Minibinder variants against a Verrucomicrobiota substrate-binding domain protein

The target was a substrate-binding domain-containing protein from a Verrucomicrobiota bacterium. Its sequence, possibly one domain of the full protein, was: MRLSSQKKKVTIHDVAALTGVSYQTVSRVINGMPEVSATTRARIQKVLAEVGFRPNLTARQLASKRSTTVGLVTFATNFYGPSQIMVNSEQASKEFGLTFMFSGILEPSTRDIRRAVDELCAHQVCGILIHLPWEVDLRDLQDVCRDVPIVAADSDFGFECPSVFINQELGSRKATRHLLQVGHKKVAHIRGPVLWRAAKLRYIGWQKELKAARLPLGPVVDGDWTAESGFKAAQELISNHWGKFTAIVVANDQMALGAIRAFEESSIRIPQKISLVGFDDIPEAGFFRPPLSTIKQDFASLGRLSIQCLMAKVDPSQPPLTNRTIQPFFIERASTAPPAKPNTPAQGPNRIPTTPHQLRKQI

The site consisted mostly of loops and was engaged by an 85-residue minibinder with this starting sequence: MSGVSPEELESAMRIFIRNGGFTPSIKTREDAFKAFAKSVARGYGLKPSPSGKTPDEELDEILRRNPDLRRKLEALIDEALRERR

Backbone model:
Amino acid sequence: MRLSSQKKKVTIHDVAALTGVSYQTVSRVINGMPEVSATTRARIQKVLAEVGFRPNLTARQLASKRSTTVGLVTFATNFYGPSQIMVNSEQASKEFGLTFMFSGILEPSTRDIRRAVDELCAHQVCGILIHLPWEVDLRDLQDVCRDVPIVAADSDFGFECPSVFINQELGSRKATRHLLQVGHKKVAHIRGPVLWRAAKLRYIGWQKELKAARLPLGPVVDGDWTAESGFKAAQELISNHWGKFTAIVVANDQMALGAIRAFEESSIRIPQKISLVGFDDIPEAGFFRPPLSTIKQDFASLGRLSIQCLMAKVDPSQPPLTNRTIQPFFIERASTAPPAKPNTPAQGPNRIPTTPHQLRKQI
Amino acid sequence: MSGVSPEELESAMRIFIRNGGFTPSIKTREDAFKAFAKSVARGYGLKPSPSGKTPDEELDEILRRNPDLRRKLEALIDEALRERR
Repeated sequence: MRLSSQKKKVTIHDVAALTGVSYQTVSRVINGMPEVSATTRARIQKVLAEVGFRPNLTARQLASKRSTTVGLVTFATNFYGPSQIMVNSEQASKEFGLTFMFSGILEPSTRDIRRAVDELCAHQVCGILIHLPWEVDLRDLQDVCRDVPIVAADSDFGFECPSVFINQELGSRKATRHLLQVGHKKVAHIRGPVLWRAAKLRYIGWQKELKAARLPLGPVVDGDWTAESGFKAAQELISNHWGKFTAIVVANDQMALGAIRAFEESSIRIPQKISLVGFDDIPEAGFFRPPLSTIKQDFASLGRLSIQCLMAKVDPSQPPLTNRTIQPFFIERASTAPPAKPNTPAQGPNRIPTTPHQLRKQI
Repeated sequence: MSGVSPEELESAMRIFIRNGGFTPSIKTREDAFKAFAKSVARGYGLKPSPSGKTPDEELDEILRRNPDLRRKLEALIDEALRERR
């Protein structure tokens, strides 16, 4: 059956007219309610199929008095953690029969965060997930949040709201602990950007585990999550800290990839000379050379529990669910081994390069 | 750094200090400002300046235009350096 005008949407009122029944009767059929005779239901269903009717979500929202759309505010989705939170939150929303709307912020400012929340509220979302990778004080956001529940997904805003975290500190403790358990006593750290909550917590985990073992802190060099910064950080460890570490806890897998390349270019074998542990368990981590020992974050549970937390706030039939913390896992691969016997070369295996094959600290 | 307000820079300095940004290599105000500027650029994922300015050059320009902010940051730096002895 073809409408006389192309792109004209068929409404519930159009179906009611075509079938000779009330708007309410058509609505009952669409929503699966039982107060329609089997004969009438079948007739309406046939017409719905023939005209290609699809329910308007706004009309469903009015009928139920509840939005079925969940919003996400986030930034830096080009990074692995935030991108995984976005993807897994969307997947979890679908599993709960919800639609998903995301509003990314362009600038790291409270103004942009508030604007993103206002935009989502204008689209009548039933709740908002917020993931901000930095530590920010958002206590002023409480006046925007009055009408719409907010859940923090691996974030802390300085006001009380339901929160789901991955235990970032424990993950880094587990990475460090593995190195101590195989015999390392001198453990360096390639740290992520200190303004990121995850980088701070992973640094704390590394510190606490060494202190608990009564070991001194090893050298710390900062990166920015990128493989390039991990490469430069490893070059600094080689140039300025050689002999002060036998293993490295790297705050993420991408920086671990860069560090591995820097050690290879200096003819330093991993794990035989230096052990290295990453963080994330990105899909490529098992295909690094060597395959990377790392910490797996359970982003699927984060997404699912965050949506569950939100649904507990909006659906009184749901059991209460507030703060939850997800435990990360150590994944052993081939980048860790017991420390080499003490052997102190005068310099690292490669000295100042004199050939074009030696690279490229200069970029 | 054009998208980061003076208020946000002050807050970021407090976080930088609290989160262990003052490594042992930071011995002077100049060291601290350089490390902080780099940390802001890296931490917020800021794109390189179109003019080619480094993060510390951008920060220095902001501080020249905002003497109250400079004084606040210097006080925070001085306290952090004293607490390390």

Binder helix 1 lay against target Ser109, Glu135, Val194, Leu195 and Lys200, and the following loop reached Arg191. Helix 2 met target Pro108, Trp134, Trp196 and Asp224. All structures and binding effects described here, however plausible, were computed rather than measured. Each trial edited the best design so far, called the baseline.

In trial 1, the N19F variant was predicted to bind far more weakly than the baseline. Binder Asn19 had hydrogen-bonded to the backbone of target Val194 and rested against Lys200. A phenyl ring cannot make that bond, a likely cause, although the variant could not be placed reliably.

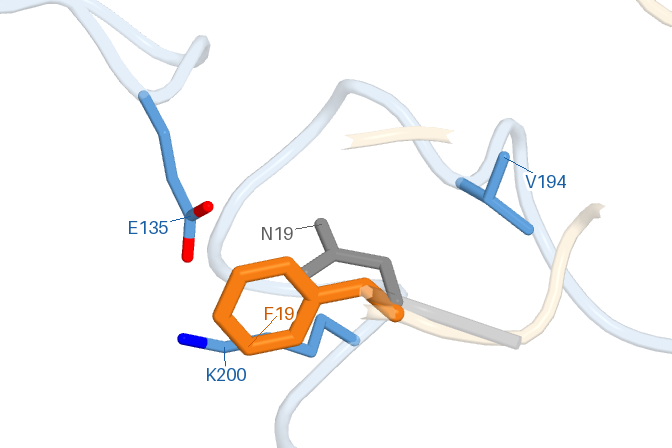
N19F overlaid on the earlier pose, with the old side chain gray, the new one orange, and target Glu135, Val194 and Lys200 blue. Throughout, dashed lines are the polar contacts of just the one model drawn; a bond that most other predictions lack is treated as absent in the text.

In trial 2, modelled binding by the A12Q variant trailed that of the baseline. Binder Ala12 had sat against target Leu195. No dependable pose emerged, but a long, polar glutamine probably fitted poorly where a methyl group had sufficed.

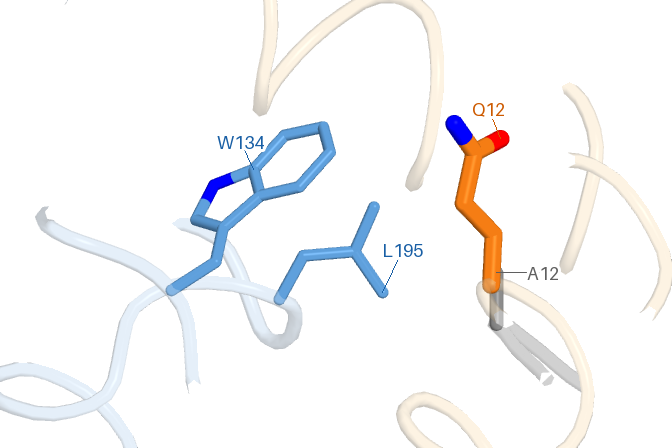
A12Q beside target Trp134 and Leu195.

In trial 3, computed binding strength for the S39W variant seemed far lower than for the baseline. Ser39, in binder helix 2, had only grazed target Val194 and Leu195. The variant's position was uncertain, so crowding by the large indole remained an inference.

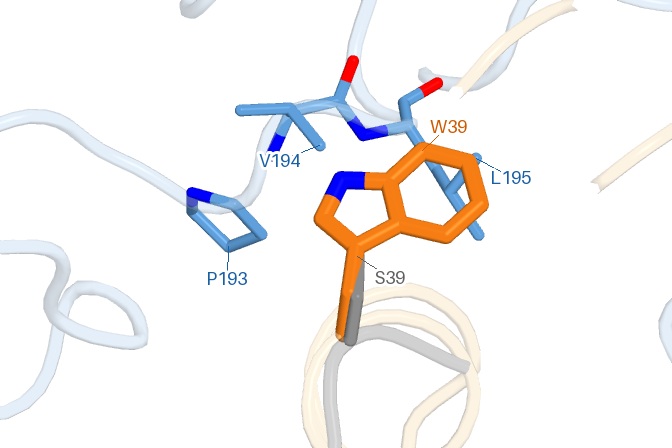
S39W overlaid on the earlier pose, near target Pro193, Val194 and Leu195.

With N19E/G20I introduced in trial 4, the target was expected to find the binder a much looser partner. Binder Asn19 had bonded to target Val194, and the backbone of loop residue Gly20 to target Arg191. The new contacts could not be established, and neither edit could be blamed alone.

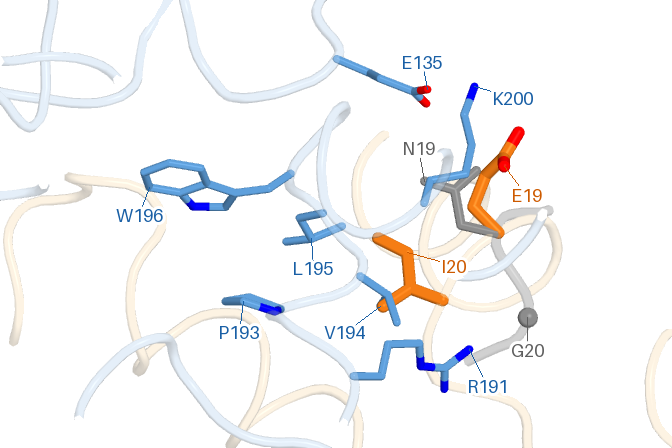
N19E/G20I overlaid on the earlier pose, near target Glu135, Arg191, Val194 and Lys200.

In trial 5, the E8T variant was predicted to bind far more strongly than the baseline. Glu8, in binder helix 1, had touched target Ser109 and hydrogen-bonded to the Thr110 backbone. Threonine settled against target Pro108 instead, and its short, uncharged, methyl-bearing side chain plausibly suited that nonpolar ring. E8T was carried forward.

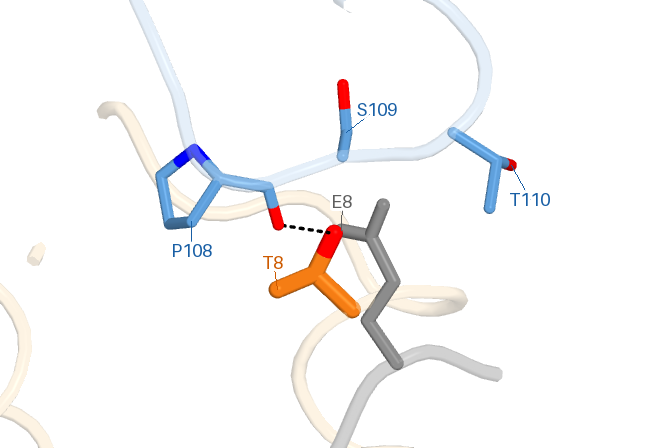
E8T beside target Pro108, Ser109 and Thr110.

In trial 6, modelled binding by the G45Q variant surpassed that of the baseline. Binder Gly45, in the loop after helix 2, had made no lasting contact. Glutamine reached target Phe75 and Phe79 and hydrogen-bonded to Thr77, apparently outweighing the loss of packing between binder Phe16 and target Val194. G45Q was kept.

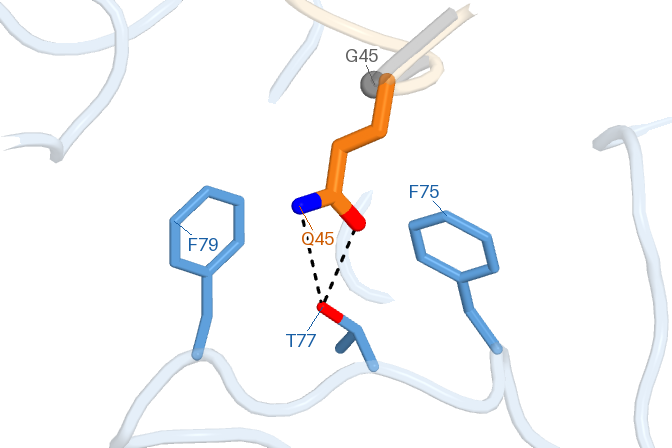
G45Q beside target Phe75, Thr77 and Phe79.

In trial 7, computed binding strength for the F16V/N19E variant seemed lower than for the baseline. In binder helix 1, Val16 packed against target Leu195, which Phe16 had only brushed. Glu19 formed a salt bridge with target Lys200, but lacked asparagine's bond to Val194 and sat near the likewise negative Glu135. Binder Arg18 also approached target Lys200, and binder Ile15 lost contact with Glu135. Charge repulsion may have contributed, though the edits were not separated.

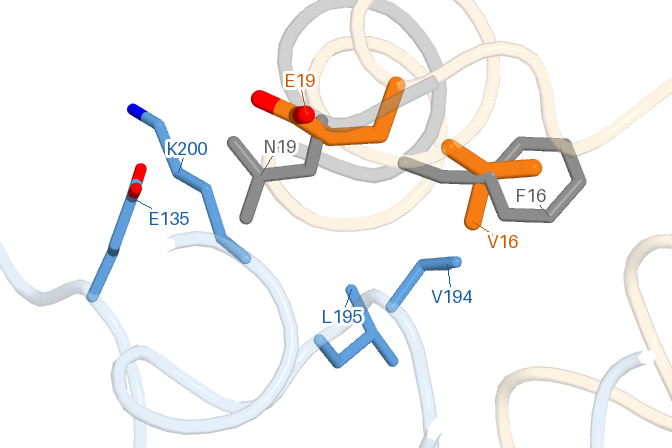
F16V/N19E among target Glu135, Val194, Leu195 and Lys200.

With S39Y introduced in trial 8, the target was expected to hold the binder far less tightly. Tyrosine turned serine's glancing contact into packing against target Val194 and Leu195, but binder Ala12 lost its own contact with Leu195. Together with S39W, this suggested too little room for an aromatic ring.

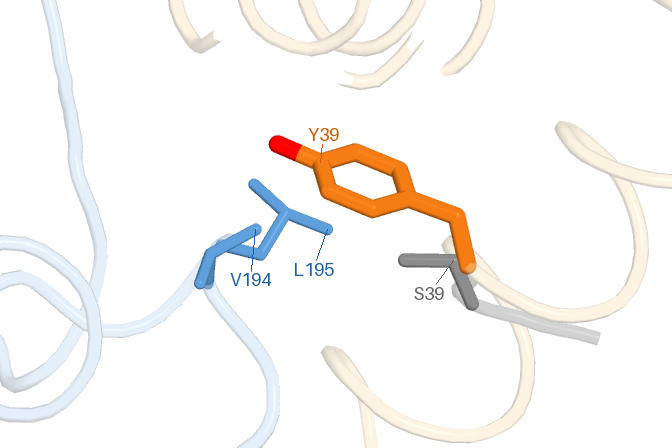
S39Y beside target Val194 and Leu195.

In trial 9, the R42N variant was predicted to bind on par with the baseline. Arg42, in binder helix 2, had bonded to the backbone of target Asp222, touched Gly223 and formed a salt bridge with Asp224. Asparagine retained only packing against Asp224, while binder Phe16 regained target Val194. Arginine's polar contacts apparently brought little net benefit. The edit was not kept.

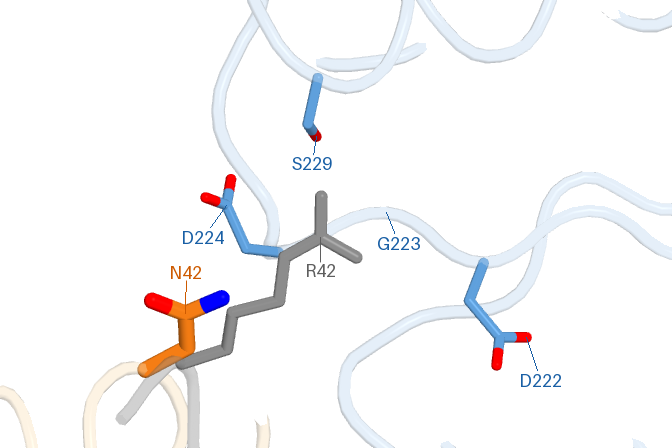
R42N beside target Asp222, Gly223 and Asp224.

In trial 10, modelled binding by the A12I variant fell behind that of the baseline. Isoleucine, like alanine, lay against target Leu195. Binder Phe16 and Asn19 gained packing against target Val194, but Asn19 lost its backbone bond to target Arg191. Since glutamine had also fared worse, size probably mattered more than polarity here.

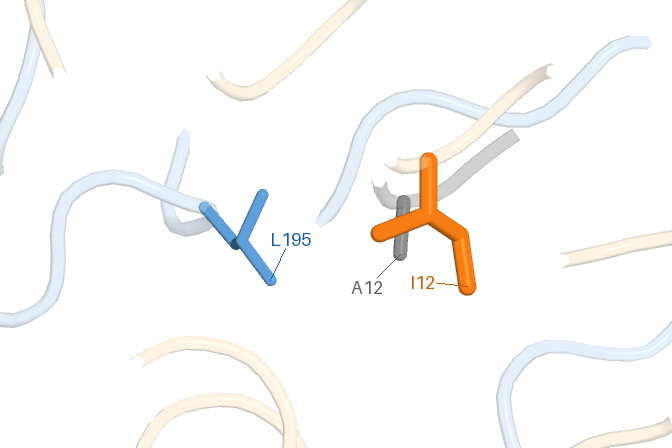
A12I beside target Leu195.

In trial 11, computed binding strength for the G21W variant seemed far below the baseline's. Binder loop residue Gly21 had skimmed target Arg191 and Val194. Tryptophan packed against both and bonded to the Val194 backbone, while binder Asn19 and Gly20 lost their bonds to Val194 and Arg191, respectively. The ring apparently displaced more valuable interactions than it added.

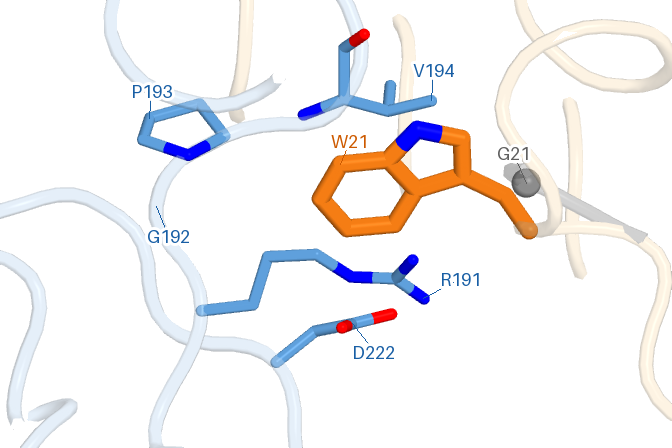
G21W beside target Arg191, Pro193 and Val194.

With G20E/R42T introduced in trial 12, the target was expected to find the binder a tighter partner. Binder Glu20 kept glycine's backbone bond to target Arg191, added hydrogen bonds to Tyr203 and Gln207, and leaned on Tyr203. Binder Thr42 kept only arginine's packing against target Asp224. A carboxylate suits those hydroxyl and amide donors, and the neutral R42N result pointed toward Glu20, but neither edit was tested alone. Both were carried forward.

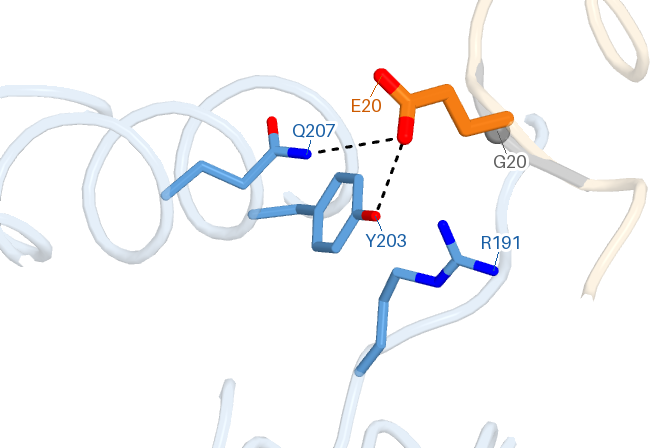
G20E beside target Arg191, Tyr203 and Gln207.

In trial 13, the Y44W/Q45I variant was predicted to bind more weakly than the baseline. Tyr44, ending binder helix 2, had nestled among target Pro108, Trp134 and Leu195, while binder Gln45 engaged Phe75, Thr77 and Phe79. Their replacements hardly reached the target. The pose shifted, and although binder Asn19 and Ser39 gained contacts, Gly43 lost its backbone bonds to target Trp134 and Trp196, as did Asn19 to Arg191. Either edit could have spoiled the fit.

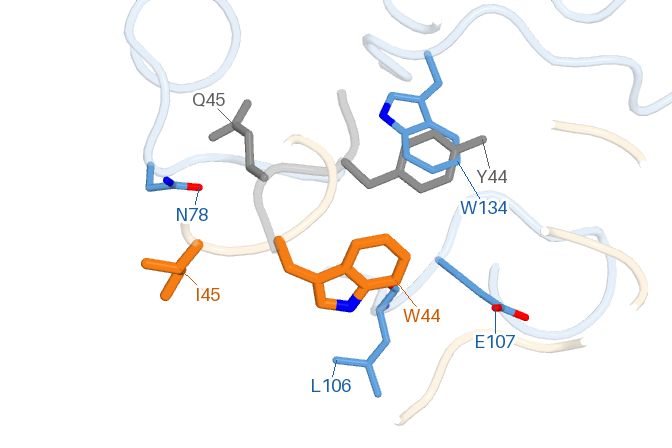
Y44W/Q45I with the old binder overlaid on the new pose, near target Asn78, Leu106, Glu107 and Trp134.

In trial 14, modelled binding by the I15Y variant resembled that of the baseline. Ile15, in binder helix 1, had touched target Glu135 and Leu195. Tyrosine kept Glu135, exchanged Leu195 for Val136, and bonded to the Val136 and Asp137 backbones. Gains and losses seemingly cancelled, and the edit was not kept.

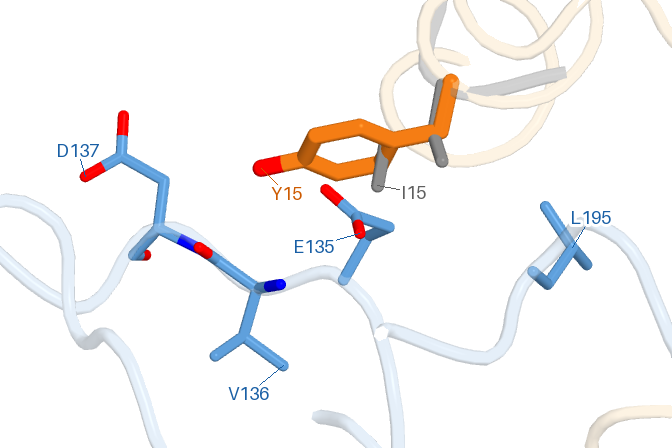
I15Y among target Glu135, Val136, Asp137 and Leu195.

The best design carried E8T/G20E/R42T/G45Q and was predicted to bind far better than the start, with a confidently modelled interface. Its sequence was: MSGVSPETLESAMRIFIRNEGFTPSIKTREDAFKAFAKSVATGYQLKPSPSGKTPDEELDEILRRNPDLRRKLEALIDEALRERR

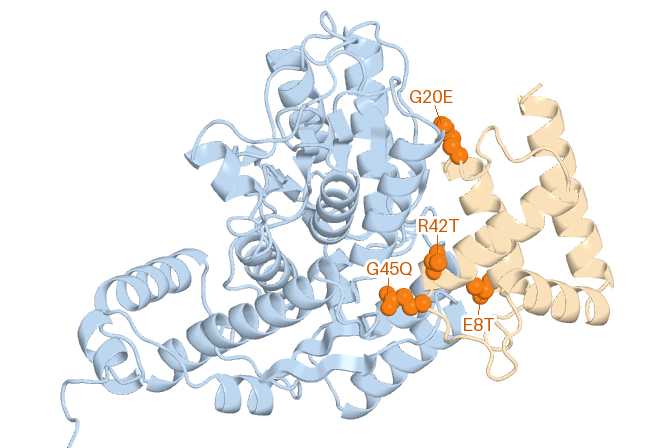
The final complex, with the target pale blue, the binder pale orange and the E8T/G20E/R42T/G45Q side chains as orange spheres.

Overall, the predictions favored a binder that surrounded target Leu195 with a small Ala12, a hydrophobic Ile15 and an aromatic Tyr44. Polar anchors joined binder Arg18 to target Glu135, Asn19 to the Val194 backbone, and the Gly43 backbone to Trp134 and Trp196. Around these, they favored a compact threonine at binder position 8, a long neutral amide at 45 and, alongside Thr42, a glutamate at 20 accepting hydrogen bonds. Position 42 did not need a charge, and 15 tolerated tyrosine. They disfavored larger residues at 12, aromatic bulk at 21 or 39, the tested replacements of Asn19 and the paired change at 44 and 45, even where new contacts formed.